A nanobody against a cyanobacterial helix-turn-helix domain protein

The starting design is a nanobody that rests all three of its binding loops, CDR1 to CDR3, against a helix-turn-helix domain protein from Cyanobacterium. The structures and binding effects described here, however plausible, are computed predictions and not measurements. Residues are numbered sequentially along each chain, not by an antibody scheme.

Target sequence: MTTEIINKNGKDYAVIPYDFYQKLIEDAEMLADIKAYDTAKNKSEETFPFEVVDSICLKGENPIKVYRQYRGISIIELSKKTKIDVQELEKIENNIYIATQKNLEKIAENLKIDLDMIT

Starting nanobody: EVQLVESGGGLVQAGGFLRLSCELRGSTLSLSIMAWFRQAPGKEREFVAGMRITTIYAEFVKGRFTISRDNAKSTVYLQMSSLKPEDTAIYFCARRRGFTYSGFEDKYDYWGRGTQVTVSS

Folding the sequences together gives this model.
Amino acid sequence: MTTEIINKNGKDYAVIPYDFYQKLIEDAEMLADIKAYDTAKNKSEETFPFEVVDSICLKGENPIKVYRQYRGISIIELSKKTKIDVQELEKIENNIYIATQKNLEKIAENLKIDLDMIT
Amino acid sequence: EVQLVESGGGLVQAGGFLRLSCELRGSTLSLSIMAWFRQAPGKEREFVAGMRITTIYAEFVKGRFTISRDNAKSTVYLQMSSLKPEDTAIYFCARRRGFTYSGFEDKYDYWGRGTQVTVSS
Repeated sequence: MTTEIINKNGKDYAVIPYDFYQKLIEDAEMLADIKAYDTAKNKSEETFPFEVVDSICLKGENPIKVYRQYRGISIIELSKKTKIDVQELEKIENNIYIATQKNLEKIAENLKIDLDMIT
Repeated sequence: EVQLVESGGGLVQAGGFLRLSCELRGSTLSLSIMAWFRQAPGKEREFVAGMRITTIYAEFVKGRFTISRDNAKSTVYLQMSSLKPEDTAIYFCARRRGFTYSGFEDKYDYWGRGTQVTVSS
């Protein structure tokens, strides 16, 4: 597809469909948000593979589930360590309902991640 | 400037229905985490529902409320059904940038003025 270029006052302007322009703006904003999230993650001194960030940011997977799986911890193990019922953890990990502050703190501690990664 | 405008509150009998609306102005709805909070008299604000790619609800909702959105209208909705007197509160729309849901009001950067919901016995 050839983009039309027009010159005005010595500056070049591209003519593109408005819906394509909107998509470009949304993609740019999404990339900025991903960078901000990645910067917050770096405060923990641990680096995570892009697959982890992609799952959370682009695919919308619950970060508790993603980080638990990355740590190689079963939901049963996490239940025992946090003293949160398996059924409750499943509901949290599947976005059925939001975890309490106390439960989020226990989860973050036992997954060895900063609380900001899951709130 | 980013603004959130709620509407749709009112008086309804127990067991009834109500749909709240929240228009997001000055920012892209599809990239925002949108949430509903509520505050009953004498109580703290509490999380009700949130939406980005997925949806999430407070446990007390128990399937009675549904959050949804219309990106073309830049509007988020809260469809409330099986309403109870304890659902009486001012309902606030809130916006957060980012990728993780939060039940903590200090994580949201913009708030609407709220819309009153009153559920009579």

In CDR1, Thr28 and Leu31 lie against the target helix bearing Glu26, Glu29 and Met30. CDR2 runs beside the target's loop from Asn95 to Ile98, and its Arg52 hydrogen-bonds to the target backbone at Ile56 and Cys57. CDR3 sets Phe99 against a largely nonpolar patch, reaches the target's terminal Thr119, and forms salt bridges from Arg97 and Lys107 to the target's Asp33 and Asp116. Each candidate below is an edited nanobody, compared with the parent sequence, meaning the best design up to that point.

Candidate 1 has valine in place of Ile53 and leucine in place of Phe99, and is predicted to bind far worse. In the parent, Ile53 touches the target's Gly60, while the Phe99 ring lies against the target's Met30, Asp33, Ile34, Tyr37 and Cys57. Both replacements are smaller and may leave gaps, but no reliable complex emerges in which to examine them. The parent stays.

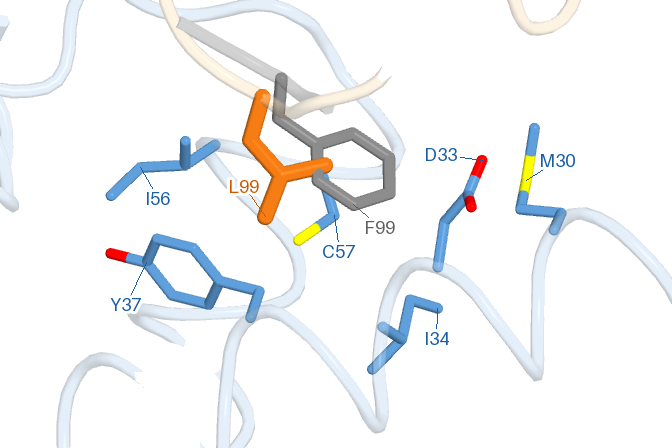
Leucine in place of Phe99 near the target's Met30, Ile34 and Tyr37, with the old side chain gray, the new one orange and the target's residues blue. Throughout, dashed lines are the polar contacts of just the one model drawn; the text counts only contacts that most of the models share.

Candidate 2 combines leucine in place of Phe99 with phenylalanine in place of Thr100. By the model, it is much less likely to bind. The parent's Thr100 touches the target's Pro63 and Thr119 and hydrogen-bonds to the latter's backbone. Moving the ring one position along the loop leaves the placement of the nanobody uncertain, and neither edit is kept.

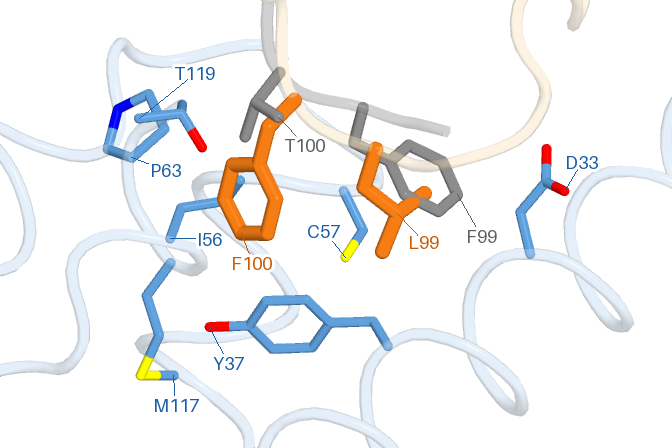
Leucine in place of Phe99 and phenylalanine in place of Thr100, with the target's Tyr37, Pro63 and Thr119.

In candidate 3, leucine in place of Phe99 comes with threonine in place of Phe104, a pair predicted to weaken binding greatly. Phe104 originally covers the target's Gln101, Leu104 and Thr119. Stripping both rings from CDR3 plausibly costs much buried surface, although the model offers no dependable arrangement to confirm this. The pair is dropped.

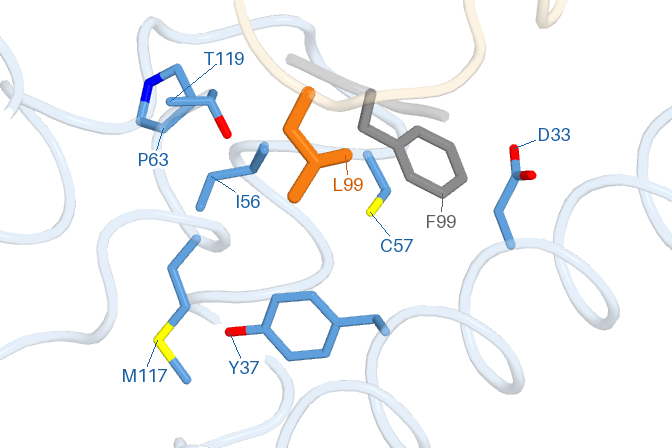
Leucine in place of Phe99, with the target's Asp33, Tyr37 and Cys57.

Candidate 4 carries proline in place of Tyr101 and threonine in place of Phe104, and it is predicted to bind much worse. Tyr101 only grazes the target's Asn95, Ile98, Ile118 and Thr119. Proline could nevertheless distort the loop by restricting its backbone, and threonine offers less nonpolar surface than phenylalanine. With no credible complex, these possibilities cannot be separated, and the parent stands.

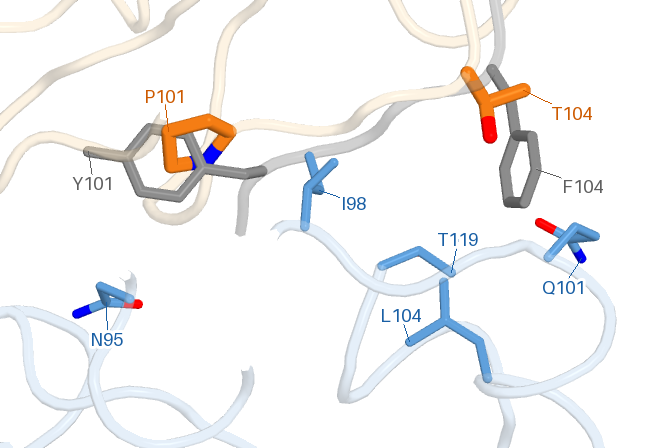
Proline in place of Tyr101 and threonine in place of Phe104, with the target's Asn95, Ile98, Gln101 and Thr119.

Candidate 5 puts tyrosine in place of the nanobody's Ile56 and histidine in place of Arg97. Predicted binding weakens sharply. Ile56 had nestled against the target's Asn95, Tyr97 and Ile98, where tyrosine may be too bulky. Histidine, shorter than arginine and mostly uncharged, is a poor substitute in the salt bridge to the target's Asp33. The model cannot place this candidate with confidence, and both edits are discarded.

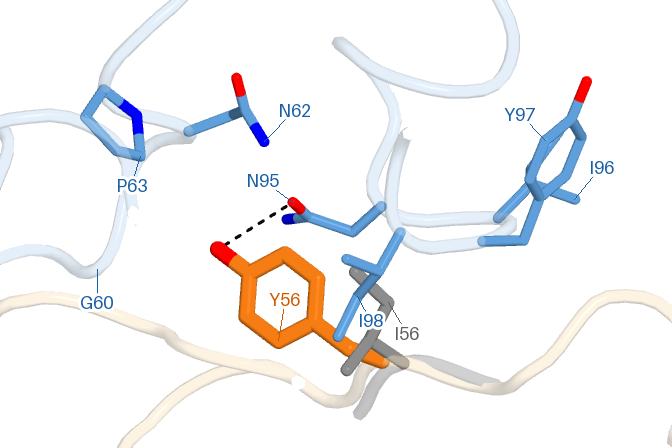
Tyrosine in place of the nanobody's Ile56, with the target's Asn95, Tyr97 and Ile98.

Candidate 6, with phenylalanine in place of Thr100 as its only edit, is predicted to bind worse. The ring retains contact with the target's Pro63 and Thr119 and adds Tyr37 and Met117, but the hydrogen bond to the Thr119 backbone disappears. The extra bulk may fit awkwardly, and it is not kept. This setback is milder than that of candidate 2, which suggests that leucine at 99 does harm of its own there.

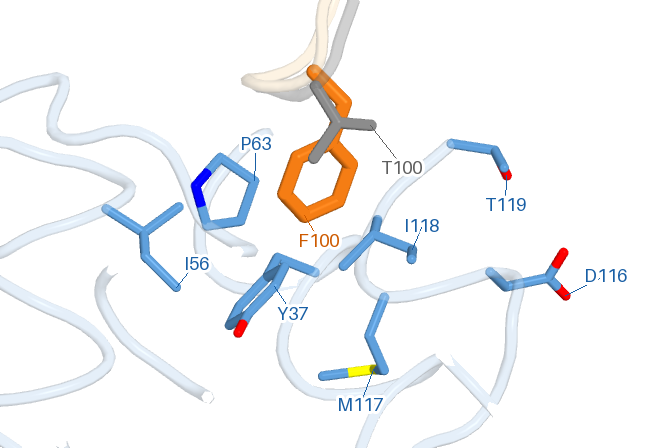
Phenylalanine in place of Thr100, with the target's Tyr37, Pro63, Met117 and Thr119.

Candidate 7 has methionine in place of Leu31 and leucine in place of Phe99, and the model finds it far less likely to bind. In the parent, Leu31 lies along the target's Glu26, Glu29 and Met30, and Phe99 continues along the same helix. Changing both may loosen the hold on that helix, though no trustworthy structure results. The parent is unchanged.

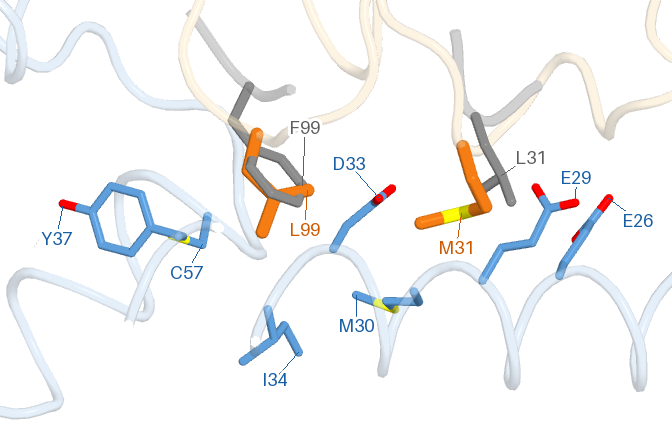
Methionine in place of Leu31 and leucine in place of Phe99, with the target's Glu26, Met30, Ile34 and Tyr37.

Candidate 8 places methionine in place of Glu59, an edit predicted to strengthen binding greatly. Old and new side chains both rest on the target's Tyr97, so the identity of the partner does not explain the gain. Methionine probably suits an aromatic ring better than a carboxylate does, and it removes a negative charge from the vicinity of the target's Glu88. The gain comes even though Thr100 loses its hydrogen bond to the target's Thr119 backbone. This candidate becomes the parent sequence.

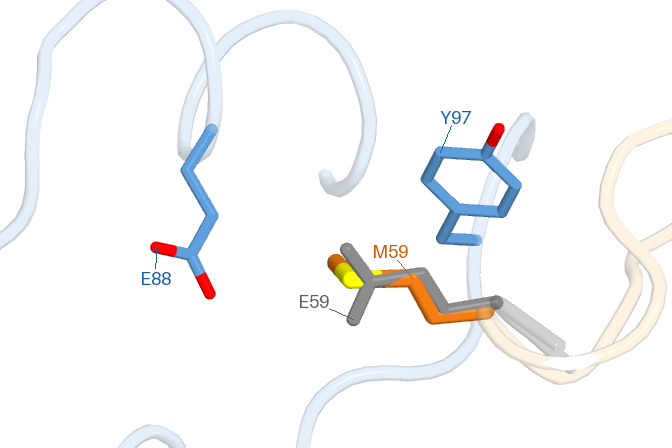
Methionine in place of Glu59, with the target's Glu88 and Tyr97.

Candidate 9 adds phenylalanine in place of Thr28 and tyrosine in place of Phe104. It is predicted to bind better. Phe28 gives up threonine's hydrogen bond to the target's Glu29 but spreads over Ile25, Glu26 and Glu29, while Tyr104 keeps the target's Gln101 and Thr119 and leaves Leu104. Elsewhere, Ser30 gains a hydrogen bond to the target's Glu26, and Arg97 a salt bridge to its Glu29. Closer engagement of this helix is a plausible cause, but neither edit is tested alone. Both join Met59 in the new parent sequence.

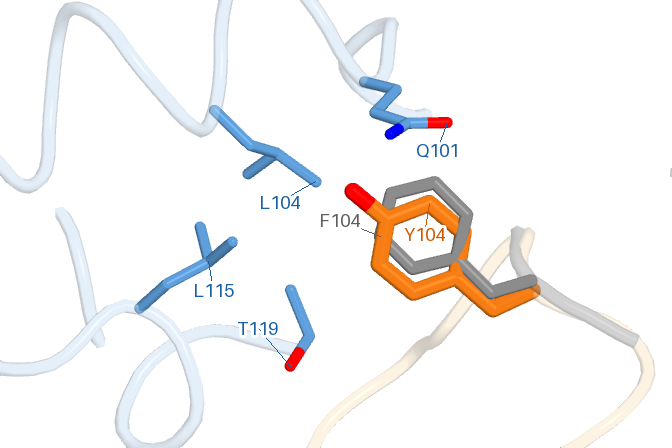
Tyrosine in place of Phe104, with the target's Gln101, Leu104 and Thr119.

With leucine in place of Tyr104, candidate 10 is predicted to bind about as well as its parent. Leucine still touches the target's Gln101 but no longer reaches Thr119. Apparently neither that contact nor an aromatic ring is essential at this position. As there is no gain, tyrosine stays.

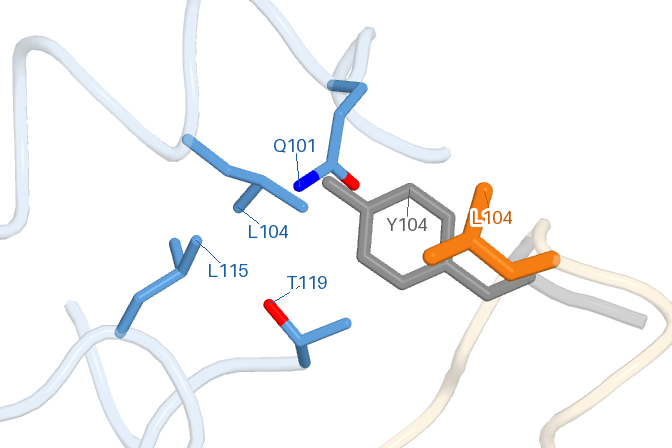
Leucine in place of Tyr104, with the target's Gln101, Leu104 and Thr119.

Candidate 11 has glutamate in place of Tyr57 and is much less likely to bind, by the model, which finds no convincing way to dock it. In the parent, the backbone of Tyr57 hydrogen-bonds to the backbone of the target's Ile96 and Ile98. Glutamate could in principle do the same, so these contacts do not explain the loss. The tyrosine side chain may help hold CDR2 in shape, and it is retained.

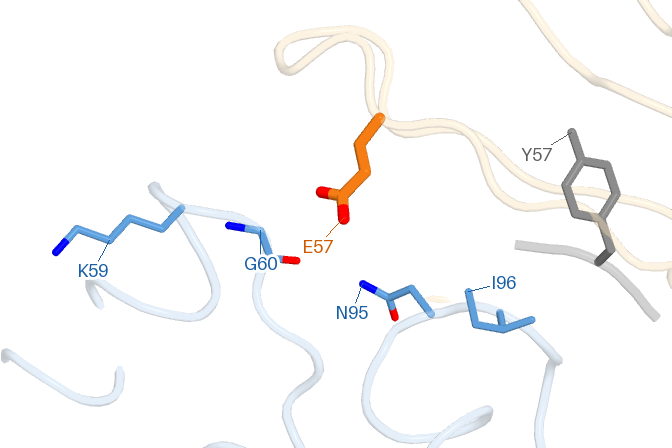
Glutamate in place of Tyr57, overlaid on the parent's pose, with the target's Lys59, Gly60, Asn95 and Ile96.

Arginine in place of Ser102 gives candidate 12, which is predicted to bind far worse. Serine only brushes the target's Ile98 and Thr119, whereas arginine lies against Thr119 and hydrogen-bonds to its backbone. Thr100 and Tyr104 also gain hydrogen bonds to the target backbone. However, Tyr57 loses its pairing with the target's Ile96 and Ile98, and Arg96 its bond to Thr119. The long side chain seems to win local contacts by dislodging CDR2, and serine stays.

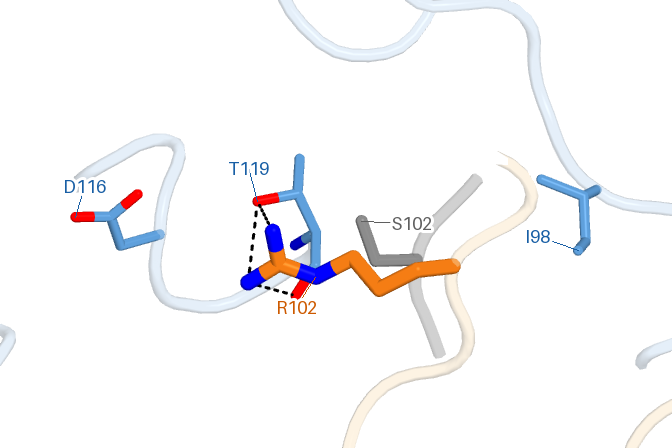
Arginine in place of Ser102, with the target's Ile98, Asp116 and Thr119.

Candidate 13 carries arginine in place of Thr100, which is predicted to weaken binding severely. Threonine in this parent fits against the target's Pro63, Ile118 and Thr119. Arginine keeps Pro63 and hydrogen-bonds to the target backbone at Met117 and Thr119, but CDR1 shifts: Phe28 leaves the target's Glu26 and Glu29 for Tyr21, and Ser30 loses its bond to Glu26. Taken with candidate 6, this suggests that the site has little room for a large residue. Threonine is kept.

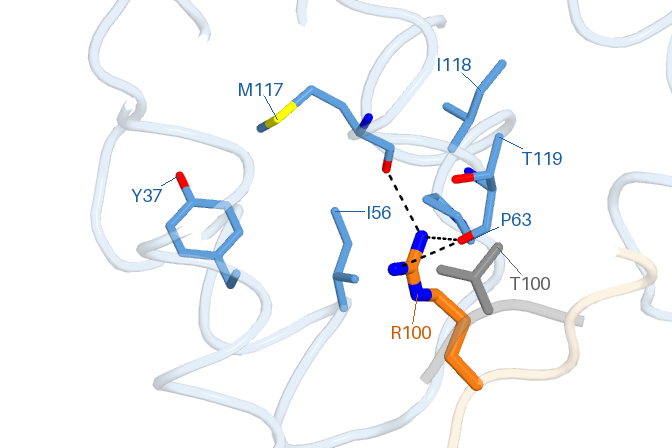
Arginine in place of Thr100, with the target's Pro63, Met117, Ile118 and Thr119.

Candidate 14 pairs leucine in place of Phe99 with serine in place of Tyr104. The model rates it far less likely to bind and yields no reliable complex. The edits remove the ring beside the target's Met30, Ile34 and Tyr37 and most of the side chain beside its Gln101. Position 104 tolerates leucine, but serine is much smaller and polar, so either edit could contribute. Neither is carried forward.

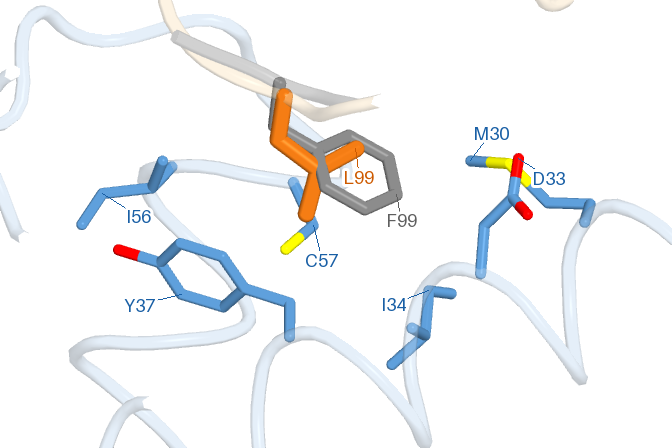
Leucine in place of Phe99, overlaid on the parent's pose, with the target's Met30, Ile34, Tyr37 and Cys57.

In candidate 15, phenylalanine in place of the nanobody's Ile56 is predicted to weaken binding greatly. The ring keeps the target's Asn95 and Ile98 but loses Tyr97. Neighbouring Tyr57 loses its backbone pairing, and Arg52 its hydrogen bond to the backbone of the target's Ile56. New backbone contacts from Thr100 and Tyr104 do not compensate. A ring here probably pries CDR2 away from the target, which would also fit the tyrosine of candidate 5. Isoleucine remains.

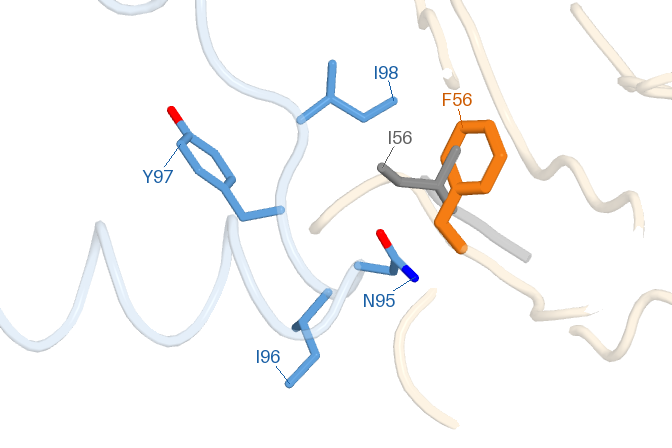
Phenylalanine in place of the nanobody's Ile56, with the target's Asn95, Ile96, Tyr97 and Ile98.

Candidate 16 has glutamate in place of Ala58 and leucine in place of Phe99, and is predicted to bind much worse. Ala58 makes only faint contact with the target's Tyr97 and Ile98, so glutamate would bring bulk and charge beside nonpolar groups, while leucine again shrinks the side chain facing the target's Met30 and Ile34. The arrangement is too uncertain to apportion the loss, and the parent stands.

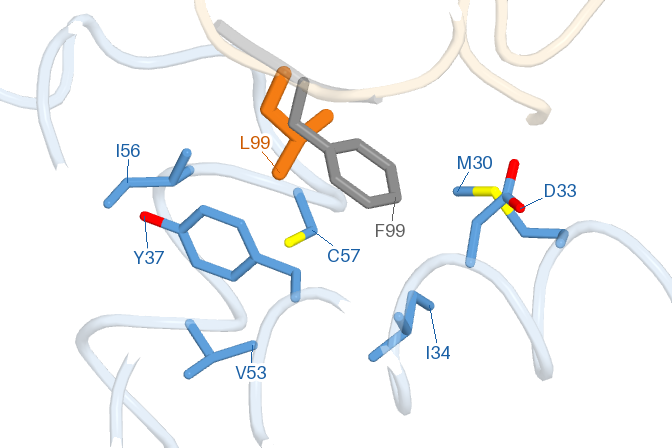
Leucine in place of Phe99, overlaid on the parent's pose, with the target's Met30, Ile34, Tyr37 and Cys57.

Candidate 17 combines methionine in place of Leu31 with arginine in place of Ser102. By the model, binding is far less likely, and no dependable structure appears. Arginine at 102, beside the target's Thr119, already causes a large predicted loss by itself. The result therefore says little about how methionine suits the target's Glu26, Glu29 and Met30. Both edits are set aside.

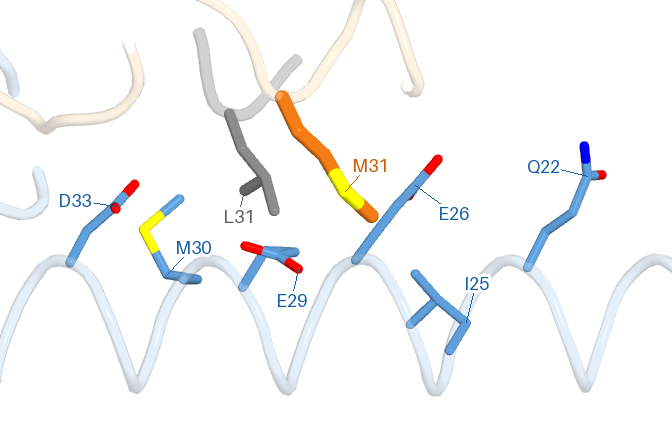
Methionine in place of Leu31, with the target's Glu26, Glu29 and Met30.

Candidate 18, with phenylalanine in place of Leu31, is predicted to bind worse. The ring meets the same target residues as leucine, Glu26, Glu29 and Met30, but its neighbours adjust. Phe28 loses touch with the target's Glu29, and Arg97 trades its salt bridge to that residue for a hydrogen bond to its backbone. The larger side chain seems to crowd the site, so leucine is kept.

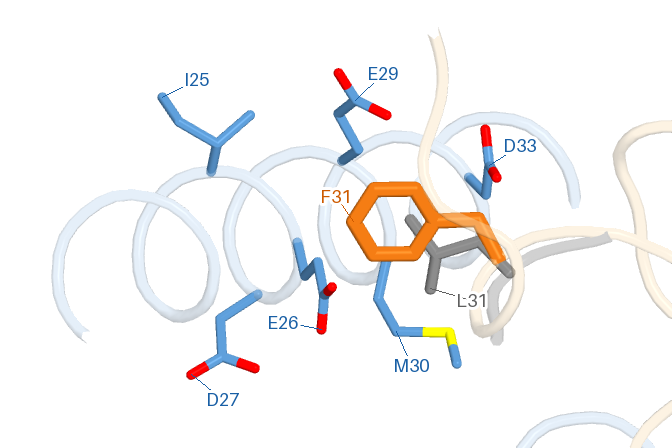
Phenylalanine in place of Leu31, with the target's Glu26, Glu29 and Met30.

Candidate 19 has histidine in place of Tyr57. It is predicted to bind far worse, and the model cannot settle on a placement. As with glutamate, the parent's backbone bonds to the target's Ile96 and Ile98 do not explain why the side chain matters. A smaller, more polar ring may not give CDR2 the same support as tyrosine, and the edit is dropped.

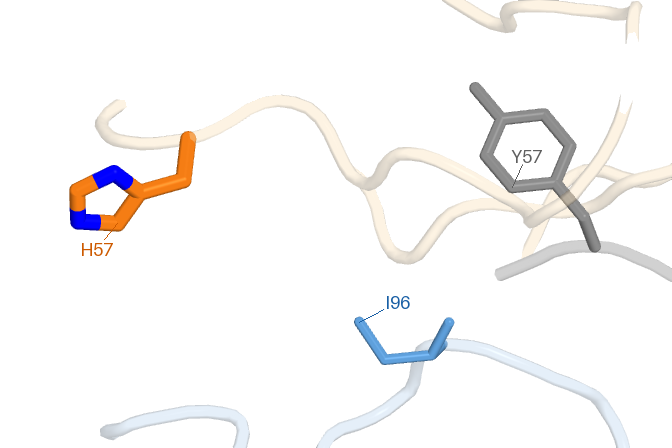
Histidine in place of Tyr57, overlaid on the parent's pose, with the target's Ile96.

The best design overall is candidate 9, with phenylalanine in place of Thr28, methionine in place of Glu59 and tyrosine in place of Phe104. It is predicted to bind far better than the starting design, and its interface is modelled with confidence.

Final nanobody: EVQLVESGGGLVQAGGFLRLSCELRGSFLSLSIMAWFRQAPGKEREFVAGMRITTIYAMFVKGRFTISRDNAKSTVYLQMSSLKPEDTAIYFCARRRGFTYSGYEDKYDYWGRGTQVTVSS

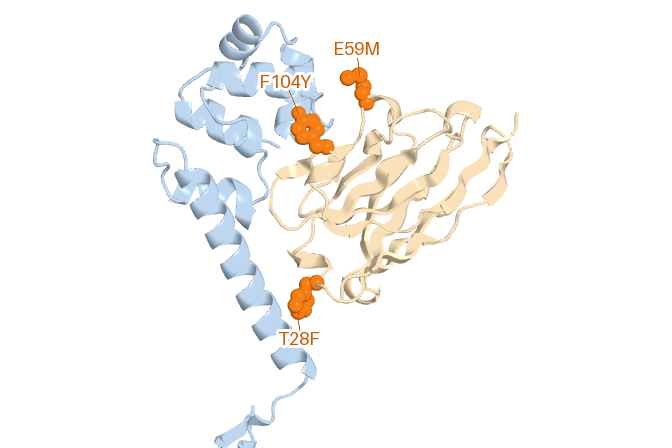
The whole final complex, with the target pale blue, the nanobody pale orange and the side chains that differ from the start as orange spheres.

Along the target's loop from Asn95 to Ile98, the predictions favor a closely fitted CDR2, with isoleucine at 56, tyrosine at 57 and an intact backbone pairing. Methionine in preference to glutamate at 59, against the target's Tyr97, is the clearest single gain. Along the target helix from Ile25 to Tyr37, they favor nonpolar side chains flanked by partners for the acidic residues: Leu31 and Phe99 for packing, Ser30 and Arg97 for polar contacts, and Phe28, whose benefit is seen only together with Tyr104. Leucine at 99 is never tried alone, but every candidate carrying it is predicted to bind far worse.

Near the target's terminal Thr119, the predictions favor small residues at 100 and 102, while 104 accepts tyrosine or leucine. Arg52, Arg96 and Lys107 supply further polar contacts, although no edit tests them. The changes to avoid are rings at 31, 56 and 100, arginine at 100 or 102, and glutamate or histidine at 57. In these models, a larger side chain that wins new contacts is a poor trade when it displaces those the other loops already make.